# Mutating a minibinder against GrpE

The target was the nucleotide exchange factor GrpE from Bacillota.

Target sequence: MKMNKRIQYRQMENLLKKMNEKIDSQNRKIESQSEILQEFIGLLNAKQREGEDFEKFLRELALWREDVASYLTANEQEEQSHLIFKRLDSIFEEMGVKIHITKENSAFDSKIHEVIDIVETEEEEKHARIAKSIRNGYEYHGKILLKEMVAGYKYTGGD

Starting binder: MDEAERAFAELGDDFLAPAAEKLRKLVDRAEAAGVIDSEFRQELLEIADFFRRISRRRRRRRRRRRR

A model of the two together, with the target as the first chain:
């Protein structure tokens, strides 16, 4: 069917006007959604920073504990350390901090251990195994606050 | 606490007081920044107070022995 050209122009003009109105409405929705998203991103960033600040505090608290523990070891009071750390370690556990103390002859894991000393051994099967824990490791919500410092075995038999 | 106080009675004042003060400063900064609440602050300060009590007890014993 052929329409009068004047009617076609009027219909086209009306369509374009409706399209512009819809575009303007869509733009207002986009602006509102953008504002909501920016508020949400701001809330997520604030929550992220709060978590990072608490992690930093826990790390500093763990360092303080380990400084005291080092002093106790240097003064031959290591055996009595449980008398003052029981409460602090309970507080760490309540906050969700895992304290890592690796037993002798465990496998080394570079994600959670830092070797700071070497113990020579004539037992080949001990090579690269943990000889002892020197400083506790601390983990919070899957993040390492402090790596555990350990001594590692080094096989020297045959030299 | 009495057992802990006896166990650490031989530690020098040059460690106990600085350790207590360092913990107190750490905890006070964290609370002022809103990182920890007052209940958590209080729990940690009890540990610092333990070190302070030991230090005060040793000074009083030295004064008595001078008489």
């Amino acid at each position: 069917m052929k329409m009068n050209k004047r009617i076609q122009y009027r219909q086209m003009e009306n369509l374009l006007k409706k399209m512009n109105e819809k575009i303007d409405s869509q733009n207002r929705k986009i602006e509102s959604q953008s504002e909501i998203l920016q508020e949400f991103i701001g809330l997520l960033n604030a929550k992220q920073r709060e978590g990072e600040d608490f992690e930093k505090f826990l790390r500093e608290l763990a360092l303080w504990r380990e400084d005291v523990a080092s002093y106790l070891t240097a003064n031959e009071q290591e055996e009595q350390s449980h008398l003052i750390f029981k409460r602090l370690d309970s507080i760490f556990e309540e906050m969700g901090v895992k304290i890592h103390i690796t037993k002798e002859n465990s496998a080394f894991d570079s994600k959670i251990h830092e070797v700071i000393d070497i113990v020579e051994t004539e037992e080949e099967e001990k090579h690269a195994r943990i000889a002892k824990s020197i400083r506790n490791g601390y983990e919070y919500h899957g993040k390492i606050l402090l790596k555990e410092m350990v001594a590692g075995y080094k096989y020297t038999g045959g030299d | 606490m009495d057992e802990a106080e006896r166990a650490f009675a031989e530690l020098g004042d040059d460690f106990l007081a600085p350790a207590a003060e360092k913990l107190r400063k750490l905890v006070d900064r964290a609370e002022a920044a809103g990182v920890i609440d007052s209940e958590f602050r209080q729990e940690l300060l009890e540990i610092a107070d333990f070190f302070r009590r030991i230090s005060r007890r040793r000074r009083r014993r030295r004064r008595r022995r001078r008489r």

All structures and binding effects described here were predicted by computer, not measured in experiments.

## Candidate 1: E10->H + L23->I

E10->H + L23->I was predicted to be severely damaging relative to the starting binder, the first template. In binder helix 1, L23 had rested against target W64, while E10 only grazed target Q77. No reliable complex emerged. Isoleucine, which branches near the backbone, may have fitted poorly beside the tryptophan.

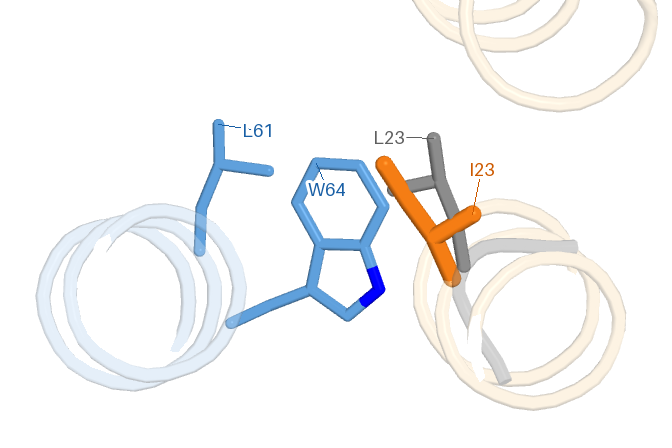
Binder L23->I is shown with the old side chain in gray, the new one in orange, and target L61 and W64 in blue. These views use one predicted model apiece and draw its polar contacts as dashes; a bond that most other predictions lack is treated as absent in the text.

## Candidate 2: E43->Q + L44->R

The prediction for E43->Q + L44->R was also strongly damaging, with no dependable pose. In binder helix 2, E43 had sat near the like-charged target E94, and L44 against target F57 and L61. Placing a charge among those nonpolar residues probably outweighed any relief of repulsion.

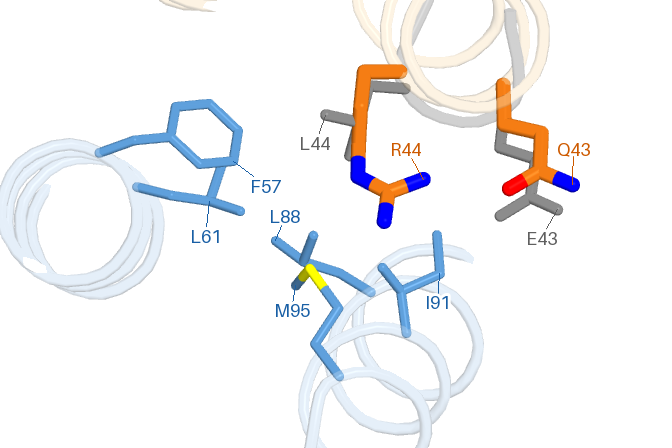
Binder L44->R + E43->Q appears with target F57, L61, L88, I91 and M95.

## Candidate 3: A19->V + L26->Y

A19->V + L26->Y was predicted to be highly damaging. The backbone of binder A19 had hydrogen-bonded to target W64, and binder L26 had nestled among target F57, E60 and L61. Either larger side chain might have crowded the interface, but the new pose was too uncertain to tell.

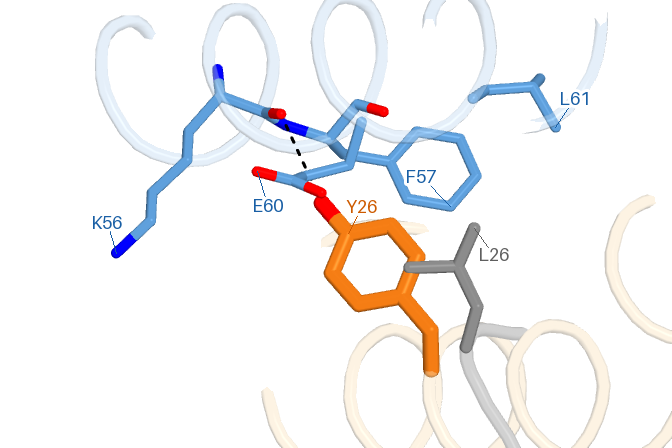
Binder L26->Y is drawn beside target K56, F57, E60 and L61.

## Candidate 4: E43->W + L44->I

E43->W + L44->I came out as damaging in the prediction. Binder W43 shed the negative charge and met target I91. Binder I44 kept target L61 but lost F57, which binder V27 now touched. This suggested that shape mattered at position 44, though the tryptophan could also have been responsible.

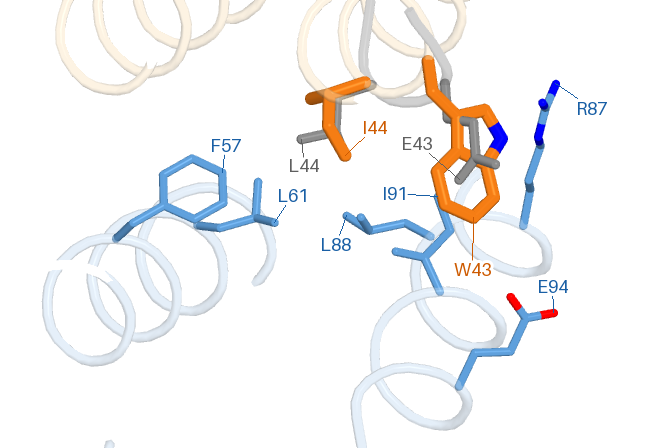
Target F57, L61, R87, L88, I91 and E94 frame binder L44->I + E43->W.

## Candidate 5: E43->L + L44->K

A large damaging effect was predicted for E43->L + L44->K. Binder L43 reached target L88 and I91, but binder K44 lost target F57 and L61 and found no stable partner. The pose shifted, parting binder F8 from target I84 and binder I47 from target L88. Like arginine, lysine seemed ill suited to this nonpolar site.

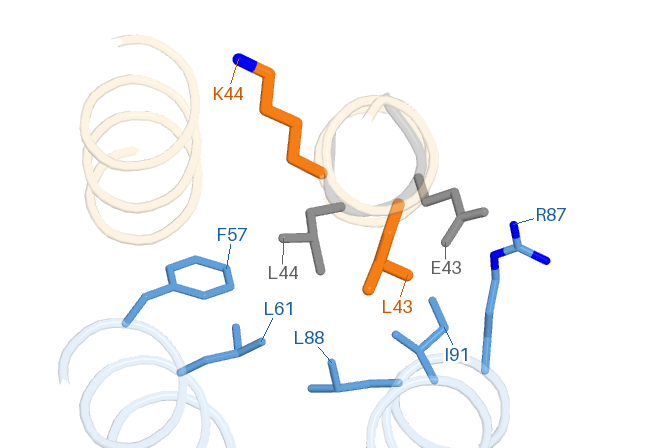
Binder E43->L + L44->K is shown with target F57, L61, R87, L88 and I91.

## Candidate 6: E43->M + F50->Y

E43->M + F50->Y was predicted to be tolerated, an essentially neutral change that left the template in place. Binder M43 lay against target I91. Where binder F50 had lacked a steady partner, Y50 touched target I84 and hydrogen-bonded to the backbone of target Q80. Losses may have offset these gains, as binder F8 left target I84 and binder F40 left target I91.

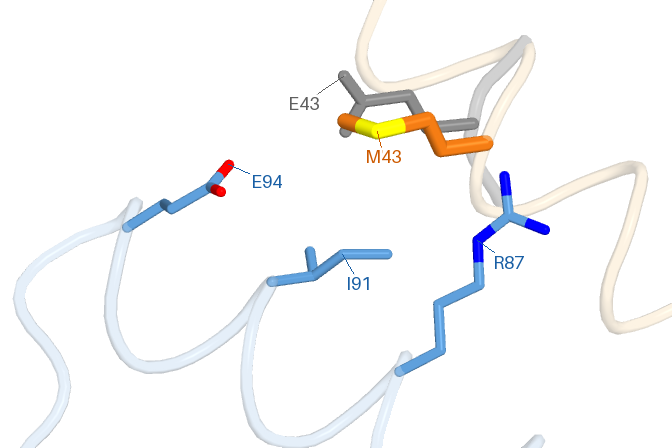
Binder E43->M appears near target R87, I91 and E94.

## Candidate 7: A7->L + K22->I

Modelling found A7->L + K22->I damaging. Binder I22 still touched target W64, but binder L7 lost alanine's contact with target Q80, and binder L11 came away from target Y71. The added nonpolar bulk apparently found no useful surface.

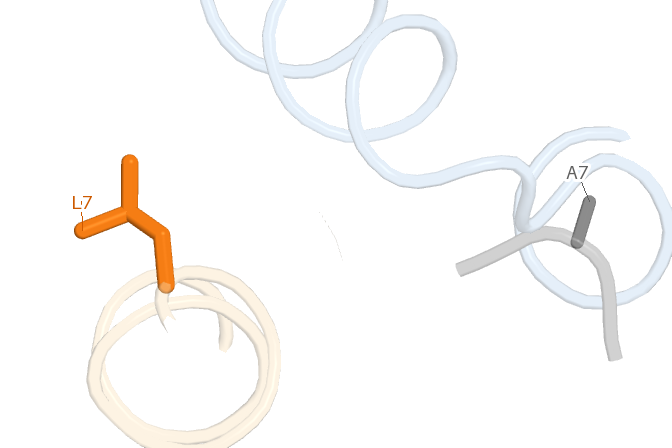
Binder A7->L is shown with the old binder overlaid on the new pose and no target residue near enough to draw.

## Candidate 8: L11->M + L23->V

L11->M + L23->V was predicted to be damaging. Binder M11 gave up leucine's contacts with target Y71 and L72, while binder V23 stayed against target W64. Binder L16 picked up target Y71, but such gains apparently did not compensate. Both substitutions at binder L23 had now accompanied setbacks, although neither was tested alone.

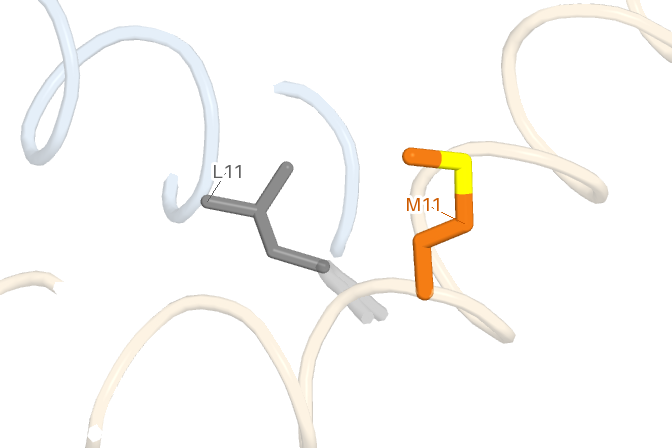
Binder L11->M is shown with the old binder superposed on the new pose and no target residue within drawing range.

## Candidate 9: I36->F + L44->A

The computed effect of I36->F + L44->A was severely damaging, leaving no trustworthy pose. Binder loop residue I36 had leaned on target F54 and F57, and binder L44 on target F57 and L61. Alanine may have left a cavity, while phenylalanine may have crowded the target's rings.

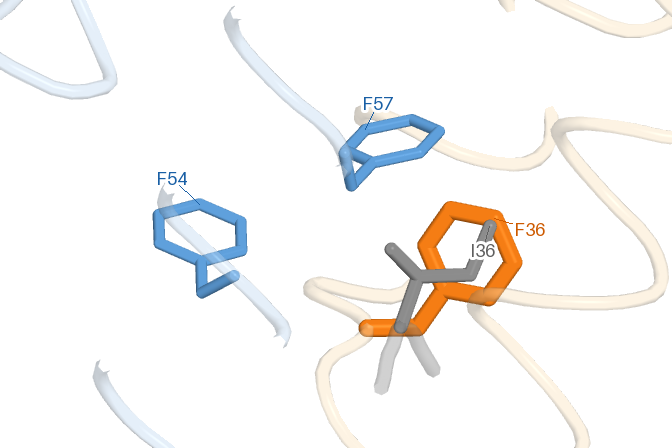
Binder I36->F is drawn with target F54 and F57.

## Candidate 10: K22->R + F50->W

K22->R + F50->W was predicted to be advantageous and became the template. Binder W50 settled against target I84, where phenylalanine had made no lasting contact, and binder I47 gained target R87. Binder R22 only brushed target W64, against which lysine had packed. The larger ring's reach offered a plausible explanation, but arginine could also have contributed.

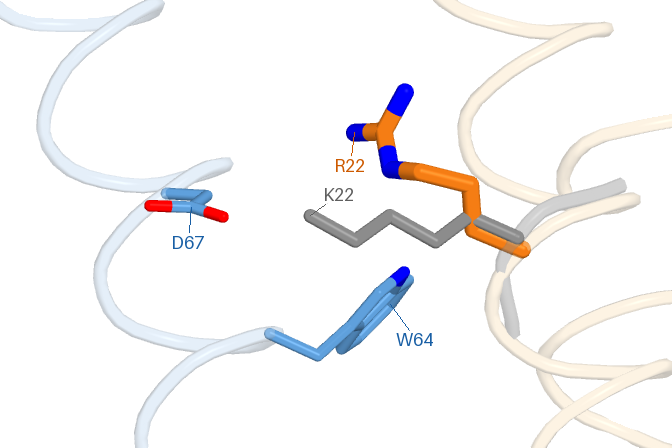
Binder K22->R appears beside target W64 and D67.

## Candidate 11: F8->Y + R22->K

Against the new template, F8->Y + R22->K was predicted to be damaging. Binder Y8 touched target I84 as phenylalanine had, and the restored lysine, like arginine, merely skimmed target W64. These contacts did not explain the decline.

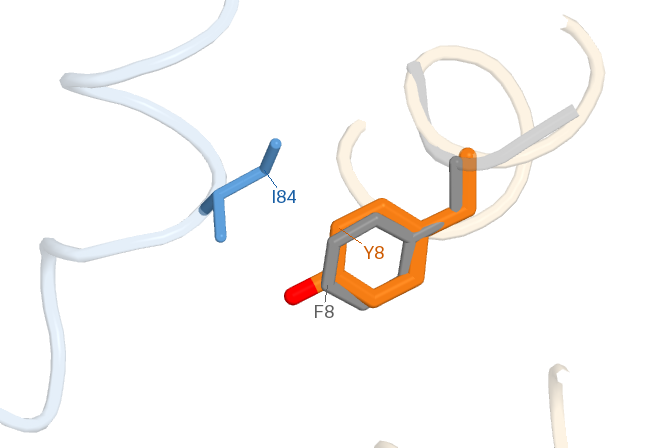
Binder F8->Y is shown next to target I84.

## Candidate 12: D14->R + V35->L

The prediction for D14->R + V35->L was advantageous, and both mutations entered the template. Binder L35 kept target D53 and F54 but released F57, while binder R14 lost aspartate's faint contact with target Y71. Binder F8 moved from target I84 to L72 and Q77, and binder A7 and L11 lost target Q80 and L72, respectively. This mixed exchange revealed no clear cause.

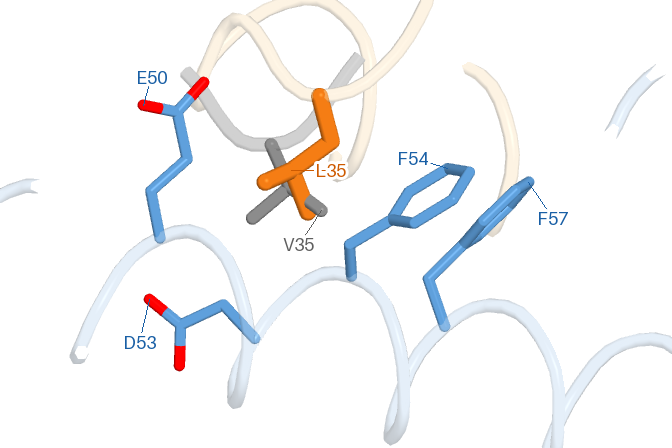
Target E50, D53, F54 and F57 accompany binder V35->L.

## Candidate 13: F15->Y + R22->N

F15->Y + R22->N was predicted to be strongly damaging. Binder Y15 retained target V68 and Y71, and binder position 22 remained marginal to target W64, so the contacts did not account for the drop. Burying a hydroxyl, or asparagine's low helix propensity, might have been costly.

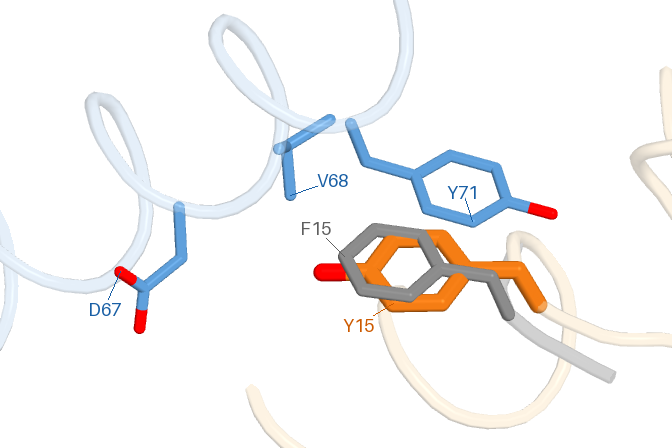
Binder F15->Y is drawn with target D67, V68 and Y71.

## Candidate 14: F40->T + R58->K

Modelling found F40->T + R58->K advantageous, making this candidate the template. Binder F40 had pressed against target I91, E94 and M95, whereas threonine only grazed I91 and M95. Binder position 58 had no stable target contact before or after. The reduced contact left the gain unexplained.

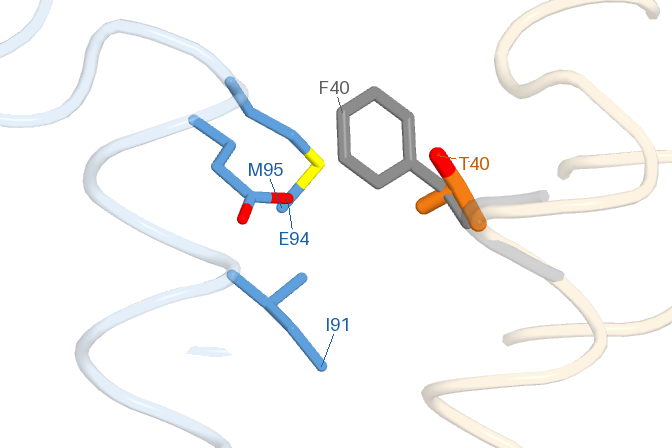
Binder F40->T appears with target I91, E94 and M95.

## Candidate 15: L26->M + F51->V

L26->M + F51->V was predicted to be tolerated, with little net change, and was not carried forward. Binder M26 kept target F57, E60 and L61 and added W64. Binder V51 held target W64 and I84 but lost V68, while binder D13 gained a hydrogen bond to target Y71. Flexible, nonpolar methionine seemed a workable substitute for leucine.

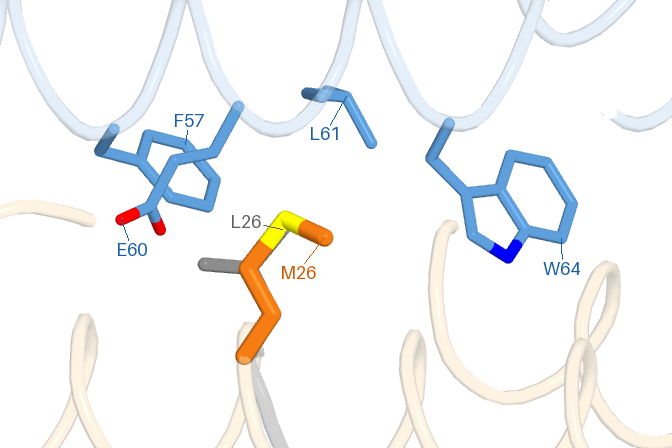
Binder L26->M is shown among target F57, E60, L61 and W64.

## Candidate 16: L26->Q + A30->H

A severely damaging result was computed for L26->Q + A30->H, with no credible pose. Binder L26 and A30 had both covered target F57, and the leucine had also reached target E60 and L61. Glutamine's polarity or histidine's bulk could have disrupted that packing.

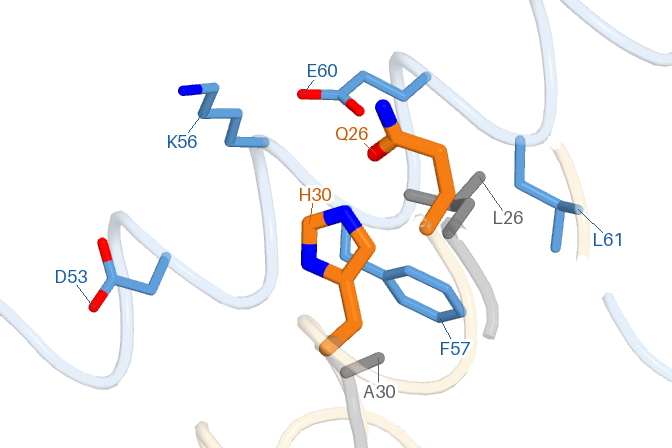
Binder L26->Q + A30->H is overlaid on the template's pose beside target D53, K56, F57, E60 and L61.

## Candidate 17: L26->F + F51->Y

L26->F + F51->Y was predicted to be highly damaging. Binder F26 kept target F57, E60 and L61, and binder Y51 added target F85 to W64, V68 and I84. However, the salt bridge from binder R29 to target E60 disappeared. A rigid ring at position 26 may have disturbed it, or the new hydroxyl may have been poorly accommodated among nonpolar neighbours.

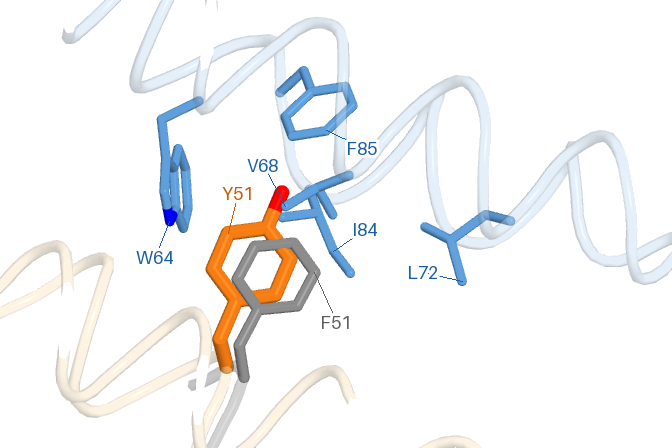
Binder F51->Y is drawn with target W64, V68, L72, I84 and F85.

## The final design

Candidate 14 was the best overall, and its modelled interface was confident. It carried D14->R + K22->R + V35->L + F40->T + F50->W + R58->K, together predicted to be strongly advantageous over the start.

Final binder: MDEAERAFAELGDRFLAPAAERLRKLVDRAEAAGLIDSETRQELLEIADWFRRISRRKRRRRRRRRR

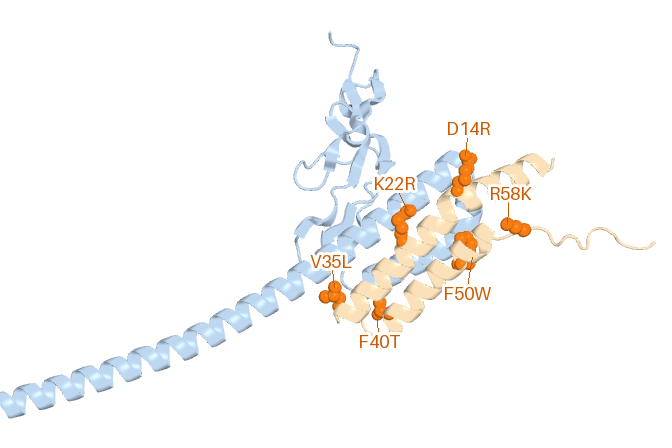
The final complex shows the target in pale blue, the binder in pale orange, and side chains changed from the start as orange spheres.

## What GrpE wanted from a binder

The predictions favored a largely nonpolar face along the target's helices. In binder helix 1, L11 and F15 covered target Y71, while L23 packing and an A19 backbone hydrogen bond engaged target W64. Binder L26 and the small A30 met target F57, with the loop's aliphatic L35 and I36 covering target F54 and F57. In binder helix 2, L44, I47 and the aromatic W50 and F51 spanned target L61, W64, V68, I84, L88 and I91. Salt bridges joined binder R29 to target E60 and binder E46 to target R87.

Because mutations came in pairs, preferences at single positions remained inferences. On the binder, the predictions favored leucine at 23 and 44, leucine or methionine at 26, arginine at 22 and tryptophan at 50, with no need for a ring at 40. They argued against charged or very small residues at 44, aromatic or polar ones at 26, branching near the backbone at 23 and 44, and tyrosine in place of phenylalanine at 8, 15 and 51.